A helical tyrosine on ribosomal RNA small subunit methyltransferase E from Spirochaetales marked the site studied here, where it was touched by both CDR1 and CDR3 of a 116-residue nanobody.

Target sequence: MKQFVLSYEPNANGIIRLYGGDYHYLIRVRRLKTGSSFTALLPGGAETRVKILSTVDNILIGQCEGAFAPSESALPPIILFQGLPKGTKMDLIVRQAAEGGVSEIIPFESEFSTAKLKGENSQAKMTRWERIIKEARQQSGSIIPTAVKPPCTVDGVLGYWGELKKARPGGVGLLLHQDPLDKGSFHDYLYNNPEFAALAVGPEGGFSPAEAARFMAAGFKPLVMGNTILRTETAALYGAAAIRIILLESSTWALKTPEPPPASGSAS

Starting nanobody: QLQLVESGGGLVQAGGSMRLSCAASGSFFFYDSGWHRQAPGKQRELVAAIFGGGTVYDDSVKGRFTISRDNTKNTVYLQMNSLKVEDTAVYYCARDLSQFIGKTYWGQGTQVTVSS

Co-folded model of the target and the binder:
Amino acid sequence: MKQFVLSYEPNANGIIRLYGGDYHYLIRVRRLKTGSSFTALLPGGAETRVKILSTVDNILIGQCEGAFAPSESALPPIILFQGLPKGTKMDLIVRQAAEGGVSEIIPFESEFSTAKLKGENSQAKMTRWERIIKEARQQSGSIIPTAVKPPCTVDGVLGYWGELKKARPGGVGLLLHQDPLDKGSFHDYLYNNPEFAALAVGPEGGFSPAEAARFMAAGFKPLVMGNTILRTETAALYGAAAIRIILLESSTWALKTPEPPPASGSAS
Amino acid sequence: QLQLVESGGGLVQAGGSMRLSCAASGSFFFYDSGWHRQAPGKQRELVAAIFGGGTVYDDSVKGRFTISRDNTKNTVYLQMNSLKVEDTAVYYCARDLSQFIGKTYWGQGTQVTVSS
């Protein structure tokens, strides 16, 4: 098959990342090399040319050239803001989020995190989490290229959330809170087909009252999952899964019904 | 309000060196970052980009320019060595908010002029 489909839209810098089966197909089977170009379809079906920039470490880094034809994903992105937990629990959260098709994972130091940020200590963690994501996607077959960002502060999370909302005003933020001050549900917050869904999960100790107030003032909707207390890694998985199922049921049943565009539509 | 602050431009003799800086306000990190340039009468072009797995350079600057970042200062740098007259351009920092929420922030542009 000569046609290659990208799983996401590139940004203005045009950088895309291909690995696993995609890398094997393009580099090992198609025998493309650094400096070669190939045609790819964007998720919306428009064509783009990709120049291969690097193939180091079994990752194809490419630059998409020409005008990018933006298209909306059929399923809104899911963004996980995770308060850093103890020990190796973050590795499990990252693995399960990648299996479940979470789009972005933003770890952060919350008040009750025992893990503290220390300068550029995040490089080894980033390398490990990126490898976990790669393995999880290969094993699960997820086409979502889940990304993890370096750990930041609560200020960083709220600043990032603010910019996401400016870029996509129809995005919804959910704050997973064990103290049921409000009675909202996932369905109540998600039924209007949001442009993206963000989930904020605290560490083992949860959010402090001051942190919870800051998230709510920034527009996060508080909710509780049932009447049981969940461990932080369980809450992250369960919350992300609930969001994904509600979005799938609310958007379109016929994700596999629409026929692919005919090849005759390859005009730029 | 997020702001990108570029600095380090100016006039330099051919063969000289210069470092551009692009600091972002705020406490969050960007996905990919890059430097673009636009010479008079030309289209803006990618010069270099930095991403989690490495760096990439336009062929015309390979071996002379180095992109780097310092996450503690939320800053991306372009070290330019062995400058040529054809490197004269306005240089723009471009920082991507998210891989999935398509939004790129641009610096105001900084002039680099290489005299012979």

All structures and effects on binding were a prediction model's estimates, presumably reasonable but never measured. Residues were numbered sequentially along each chain, making that target tyrosine Y160.

Round 1 tested F28Y+S98Y. In the binder, CDR1 residue F28 lay against target G156, G159, Y160 and E163, and CDR3 residue S98 hydrogen-bonded to target E104. With the swaps applied, predicted binding fell sharply from that of the starting design. No reliable pose emerged. Crowding by either larger side chain was plausible, but their effects could not be separated.

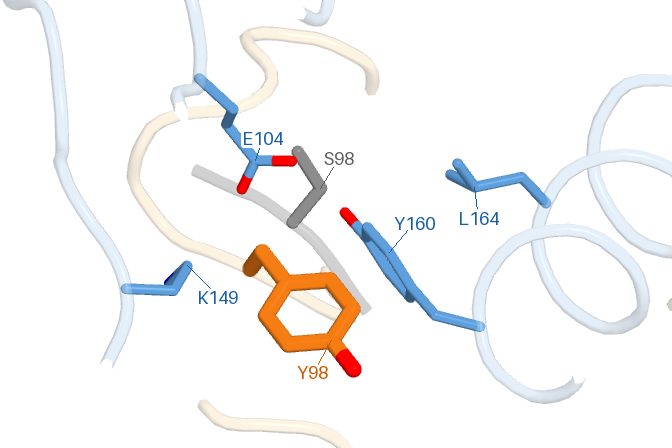
S98Y with the old side chain in gray, the new one in orange, and target E104, K149, Y160 and L164 in blue. Throughout, dashed lines are the polar contacts of just the one model drawn; the discussion ignores those that don't recur across predictions.

Round 2 made F29M+S33D in CDR1. F29 rested on target P150 and C152 and bonded through its backbone to target K149, while S33 grazed target N13. The computed verdict was reduced binding. The model could not place this binder with confidence, leaving both the lost ring and the added charge as possible causes.

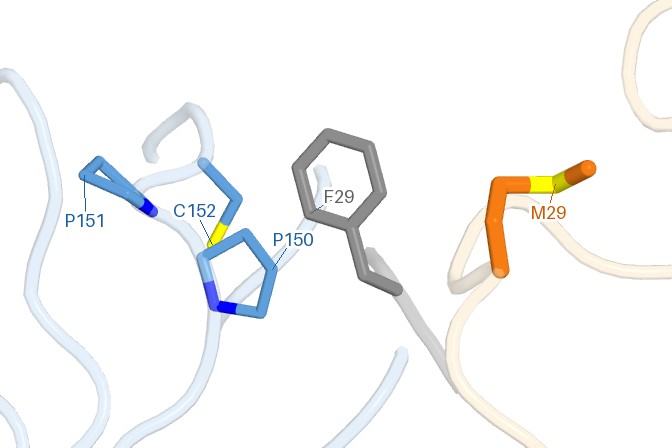
F29M beside target P150, P151 and C152.

Round 3 tried S98T alone, at the serine bonded to target E104. Compared with the running best, still the starting design, it was predicted to reduce affinity. The pose was again uncertain. Because threonine retains a hydroxyl and adds only a methyl group, the result suggested a position with little spare room, consistent with round 1.

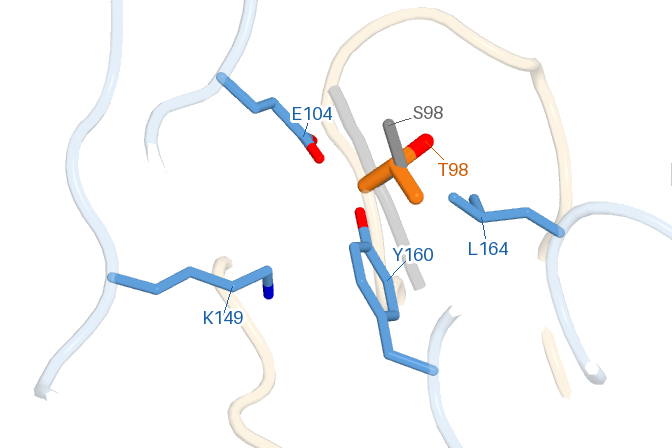
S98T among target E104, K149, Y160 and L164.

Round 4 introduced F51V in CDR2, where the ring covered target I15, R17 and I61. According to the model, binding was essentially unaffected, and the swap was not kept. Valine reached only I15, which implied that the ring's wider coverage contributed little in this design.

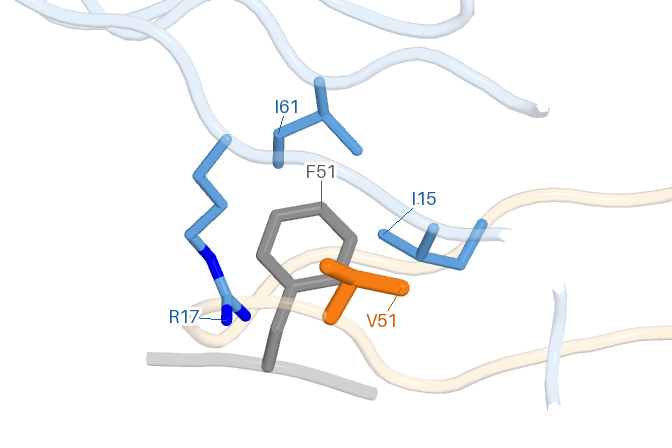
F51V facing target I15, R17 and I61.

Round 5 applied Q99Y to a CDR3 glutamine that only skimmed target Y8, E9, E104, P145 and A147. With this swap, predicted binding went up, and the variant became the running best. Y99 packed against target R17 and A147 and hydrogen-bonded to R17, while binder Y31 gained contacts with target E104 and K149. The larger side chain probably made use of loosely occupied space.

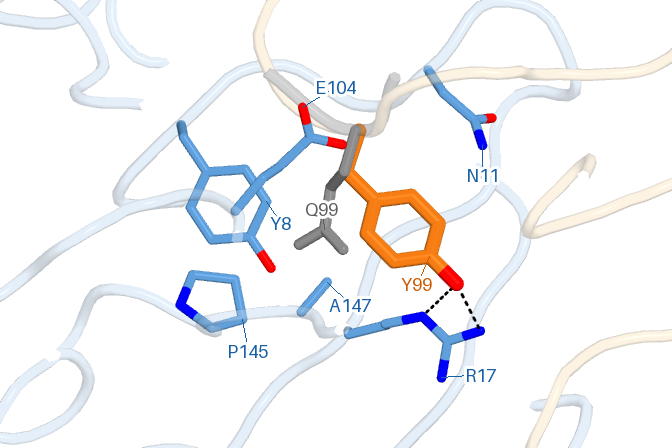
Q99Y with target Y8, N11, R17, E104, P145 and A147.

Round 6 combined G53S+G102R. G53 in CDR2 had no stable partner, and G102 in CDR3 brushed target P70 and R168. The modelled verdict was improved binding, and both swaps were carried forward. S53 hydrogen-bonded to target E130 through side chain and backbone. R102 lay along target E9, P10, N11 and P70, bonding to the backbone of the first two. Elsewhere, binder D59 formed a salt bridge with target K51, and binder Y31 lost its recently gained contacts. Either replacement may have helped by providing hydrogen-bonding groups beyond the reach of glycine.

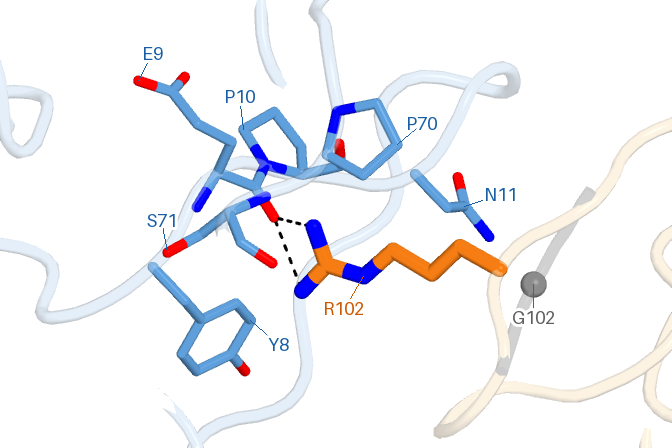
G102R alongside target Y8, E9, P10, N11, P70 and S71.

Round 7 examined Y99F+R102G. Binder Y99 by then touched and hydrogen-bonded to target Y8, and R102 held the adjoining target loop. Relative to the running best, the pair was predicted to reduce affinity greatly. F99 contacted target N11, G102 merely grazed target R168, and binder F51 left target I61. The loss of hydrogen bonds to the loop was a likely cause, although neither swap was isolated.

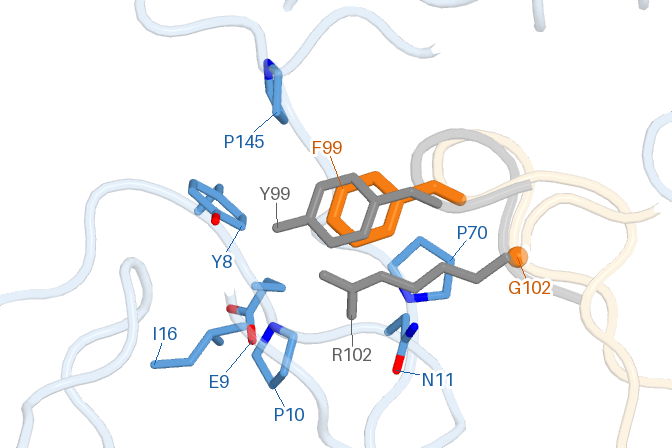
Y99F+R102G near target Y8, E9, P10, N11, P70 and P145.

Round 8 made Y31L in CDR1, removing a tyrosine that bonded to target R17 and leaned on target A147. In the model this increased binding, and the swap joined the running best. L31 packed against target Y160. Binder F30 gained contact with target I106, and new hydrogen bonds linked binder L2 and S27 to target E163 and D155, respectively. Bonds from the backbones of binder F29 and L97 to target K149 were lost, as was that from R102 to target E9. The smaller, nonpolar leucine apparently let CDR1 settle against the target helix, outweighing those losses.

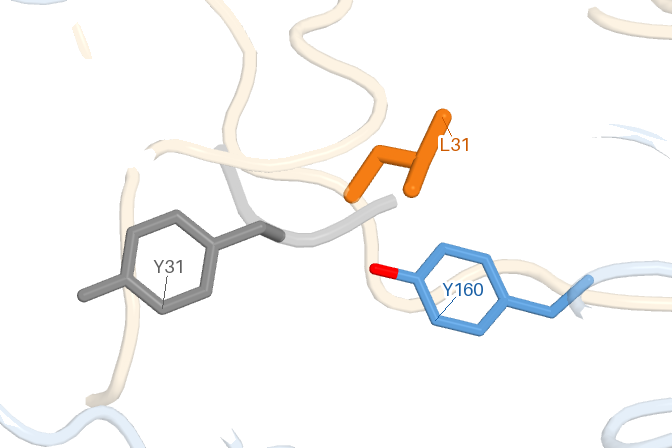
Y31L next to target Y160, with the old binder superimposed on the new pose.

Round 9 tested F100M+R102L in CDR3. F100 sat among target P77, S103, E104, I144 and P145, while R102 touched target P70 and bonded to the backbone of target P10. With both applied, expected binding dropped steeply. The pose shifted, with M100 retaining only I144 and P145 and L102 moving to target L164. Methionine lacks the ring's broad face and a leucine side chain cannot donate hydrogen bonds, so either swap could have loosened the loop.

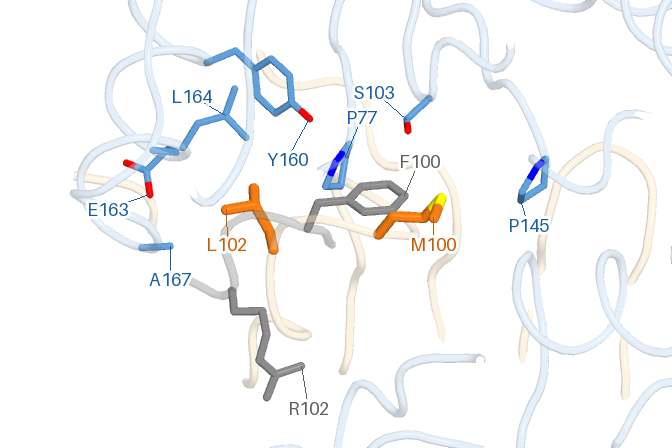
F100M+R102L with target P77, S103, P145, Y160 and L164.

Round 10 introduced F30G+D96G. F30 in CDR1 nestled among target I106, K149, P150, C152 and Y160, whereas D96 in CDR3 scarcely met target N11. The predicted verdict was much weaker binding. No dependable pose was found. Removing the well-packed ring seemed a likely cause, but glycine could also have made either loop too flexible.

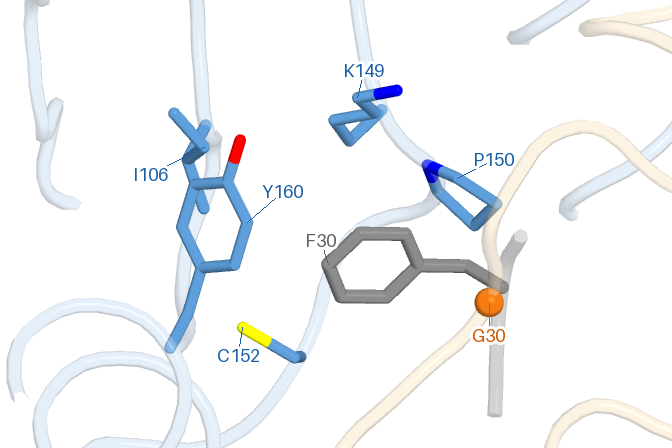
F30G amid target I106, K149, P150, C152 and Y160.

Round 11 paired F100W+I101Y in CDR3. F100 occupied its site between target P77 and P145, and I101 contacted target L164, R168 and F196, with a backbone bond to R168. Against the running best, the pair was predicted to lower affinity substantially. W100 touched target P77, I79 and E104, bonded to E104, and took over L164 and F196, leaving Y101 on target A167. Binder L2 and S27 lost their hydrogen bonds to the helix. The two enlarged side chains probably could not share the space that their predecessors had filled.

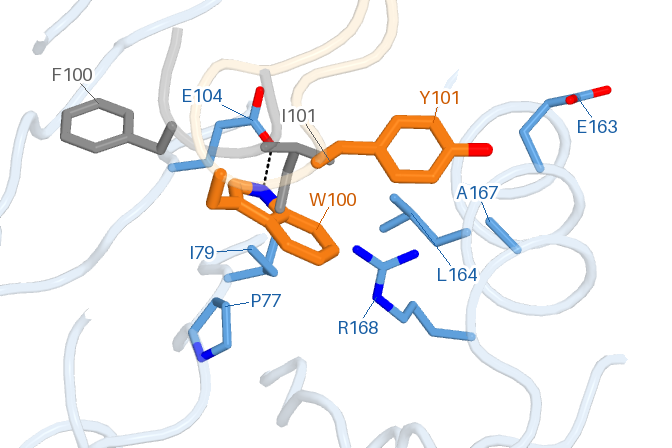
F100W+I101Y among target P77, I79, E104, L164, A167 and R168.

Round 12 applied F30R alone, replacing the ring that lay between target I106, K149, P150, C152 and Y160. According to the model, binding decreased markedly. R30 kept only P150, and binder S27 and L31 parted from target D155 and Y160, respectively. A positive charge was presumably ill suited to a largely nonpolar patch bordered by lysine. Together with round 10, this pointed to a need for hydrophobic bulk here.

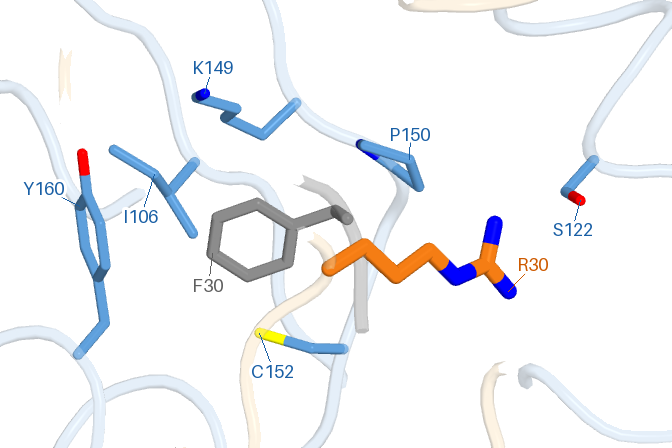
F30R with target I106, S122, K149, P150, C152 and Y160.

Round 13 made L97V in CDR3, where leucine lay against target Y160, E163 and L164 and bonded through its backbone to Y160. On this swap, computed binding went far down. The pose was too uncertain for contacts to explain the loss. Valine is shorter and branches closer to the backbone, so it may have fallen short of the helix or distorted the loop.

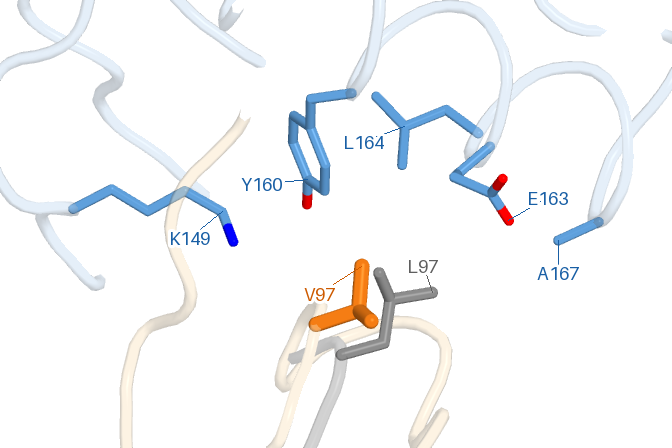
L97V opposite target K149, Y160, E163, L164 and A167.

Round 14 tried F51D+Y99R. Binder F51 touched target R17 and I61, while Y99 packed against target Y8, N11 and P145 and bonded to the backbone of target E9. The model's verdict was severely reduced binding. In a shifted pose, D51 found no lasting partner, R99 only skimmed target E104 and P145 to A147, and binder F30 lost target I106 and K149. Charged groups are costly to remove from water without partners, which may have counted against either swap.

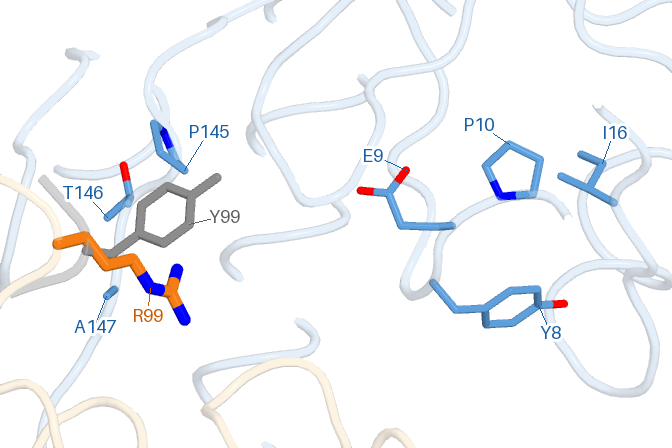
Y99R near target Y8, E9, P10, P145, T146 and A147.

Round 15 examined S53R+Y99I. Binder S53 hydrogen-bonded to target Q123 and E130, and Y99 engaged target Y8, E9, N11 and P145. Compared with the running best, the pair was predicted to roughly preserve affinity, and it was not adopted. R53 lay against target T127 and formed a salt bridge with E130, whereas I99 made only glancing contact with target E104 and P145. The salt bridge may have offset the lost tyrosine contacts, or neither swap may have mattered much in this design.

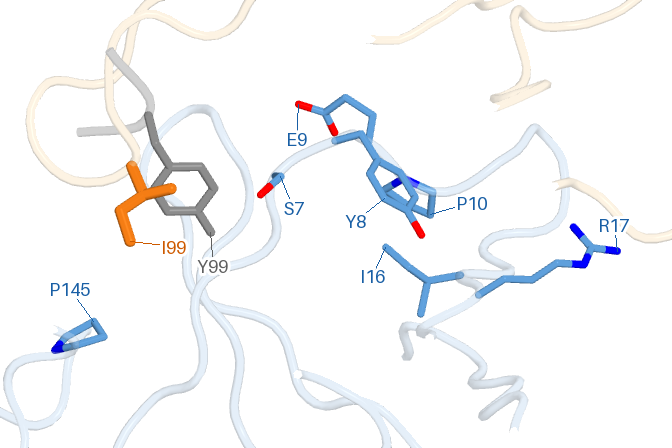
Y99I beside target Y8, E9, P10, R17 and P145.

The best design overall was that of round 8, carrying Y31L+G53S+Q99Y+G102R. It was predicted to bind far better than the starting nanobody, through a confidently modelled interface.

Final nanobody: QLQLVESGGGLVQAGGSMRLSCAASGSFFFLDSGWHRQAPGKQRELVAAIFGSGTVYDDSVKGRFTISRDNTKNTVYLQMNSLKVEDTAVYYCARDLSYFIRKTYWGQGTQVTVSS

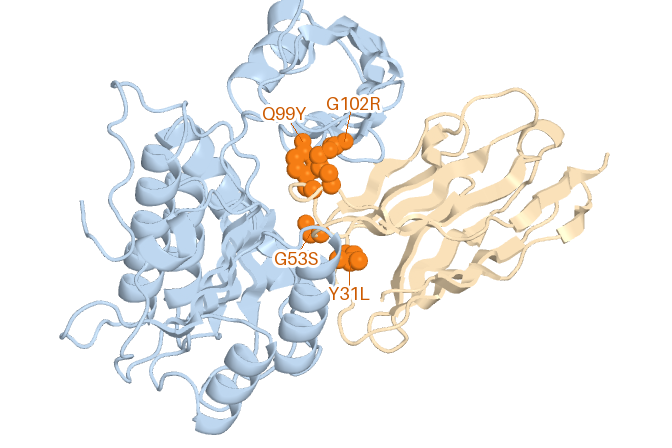
The final complex, with the target in pale blue, the binder in pale orange and the side chains that differ from the start as orange spheres.

The predictions favored a binder with closely fitted hydrophobic side chains around target Y160, namely phenylalanine at binder position 30 and leucines at 31 and 97, each supported by a single swap. Binder F28 and F29 extended this surface, and F100 and I101 covered the neighboring patch around target P77, P145 and L164, although these were varied only in paired swaps. A small serine was preferred at binder position 98, facing target E104.

At the edges, the predictions favored tyrosine over glutamine at binder position 99, and the combination of S53 near target E130 with R102 on the backbone of target P10. Valine was tolerated at binder position 51, as was the pair S53R+Y99I. The changes to avoid in the binder were arginine at 30, a shorter branched residue at 97 and added bulk at 98, along with the paired swaps that removed R102, enlarged both 100 and 101, or put charges at both 51 and 99.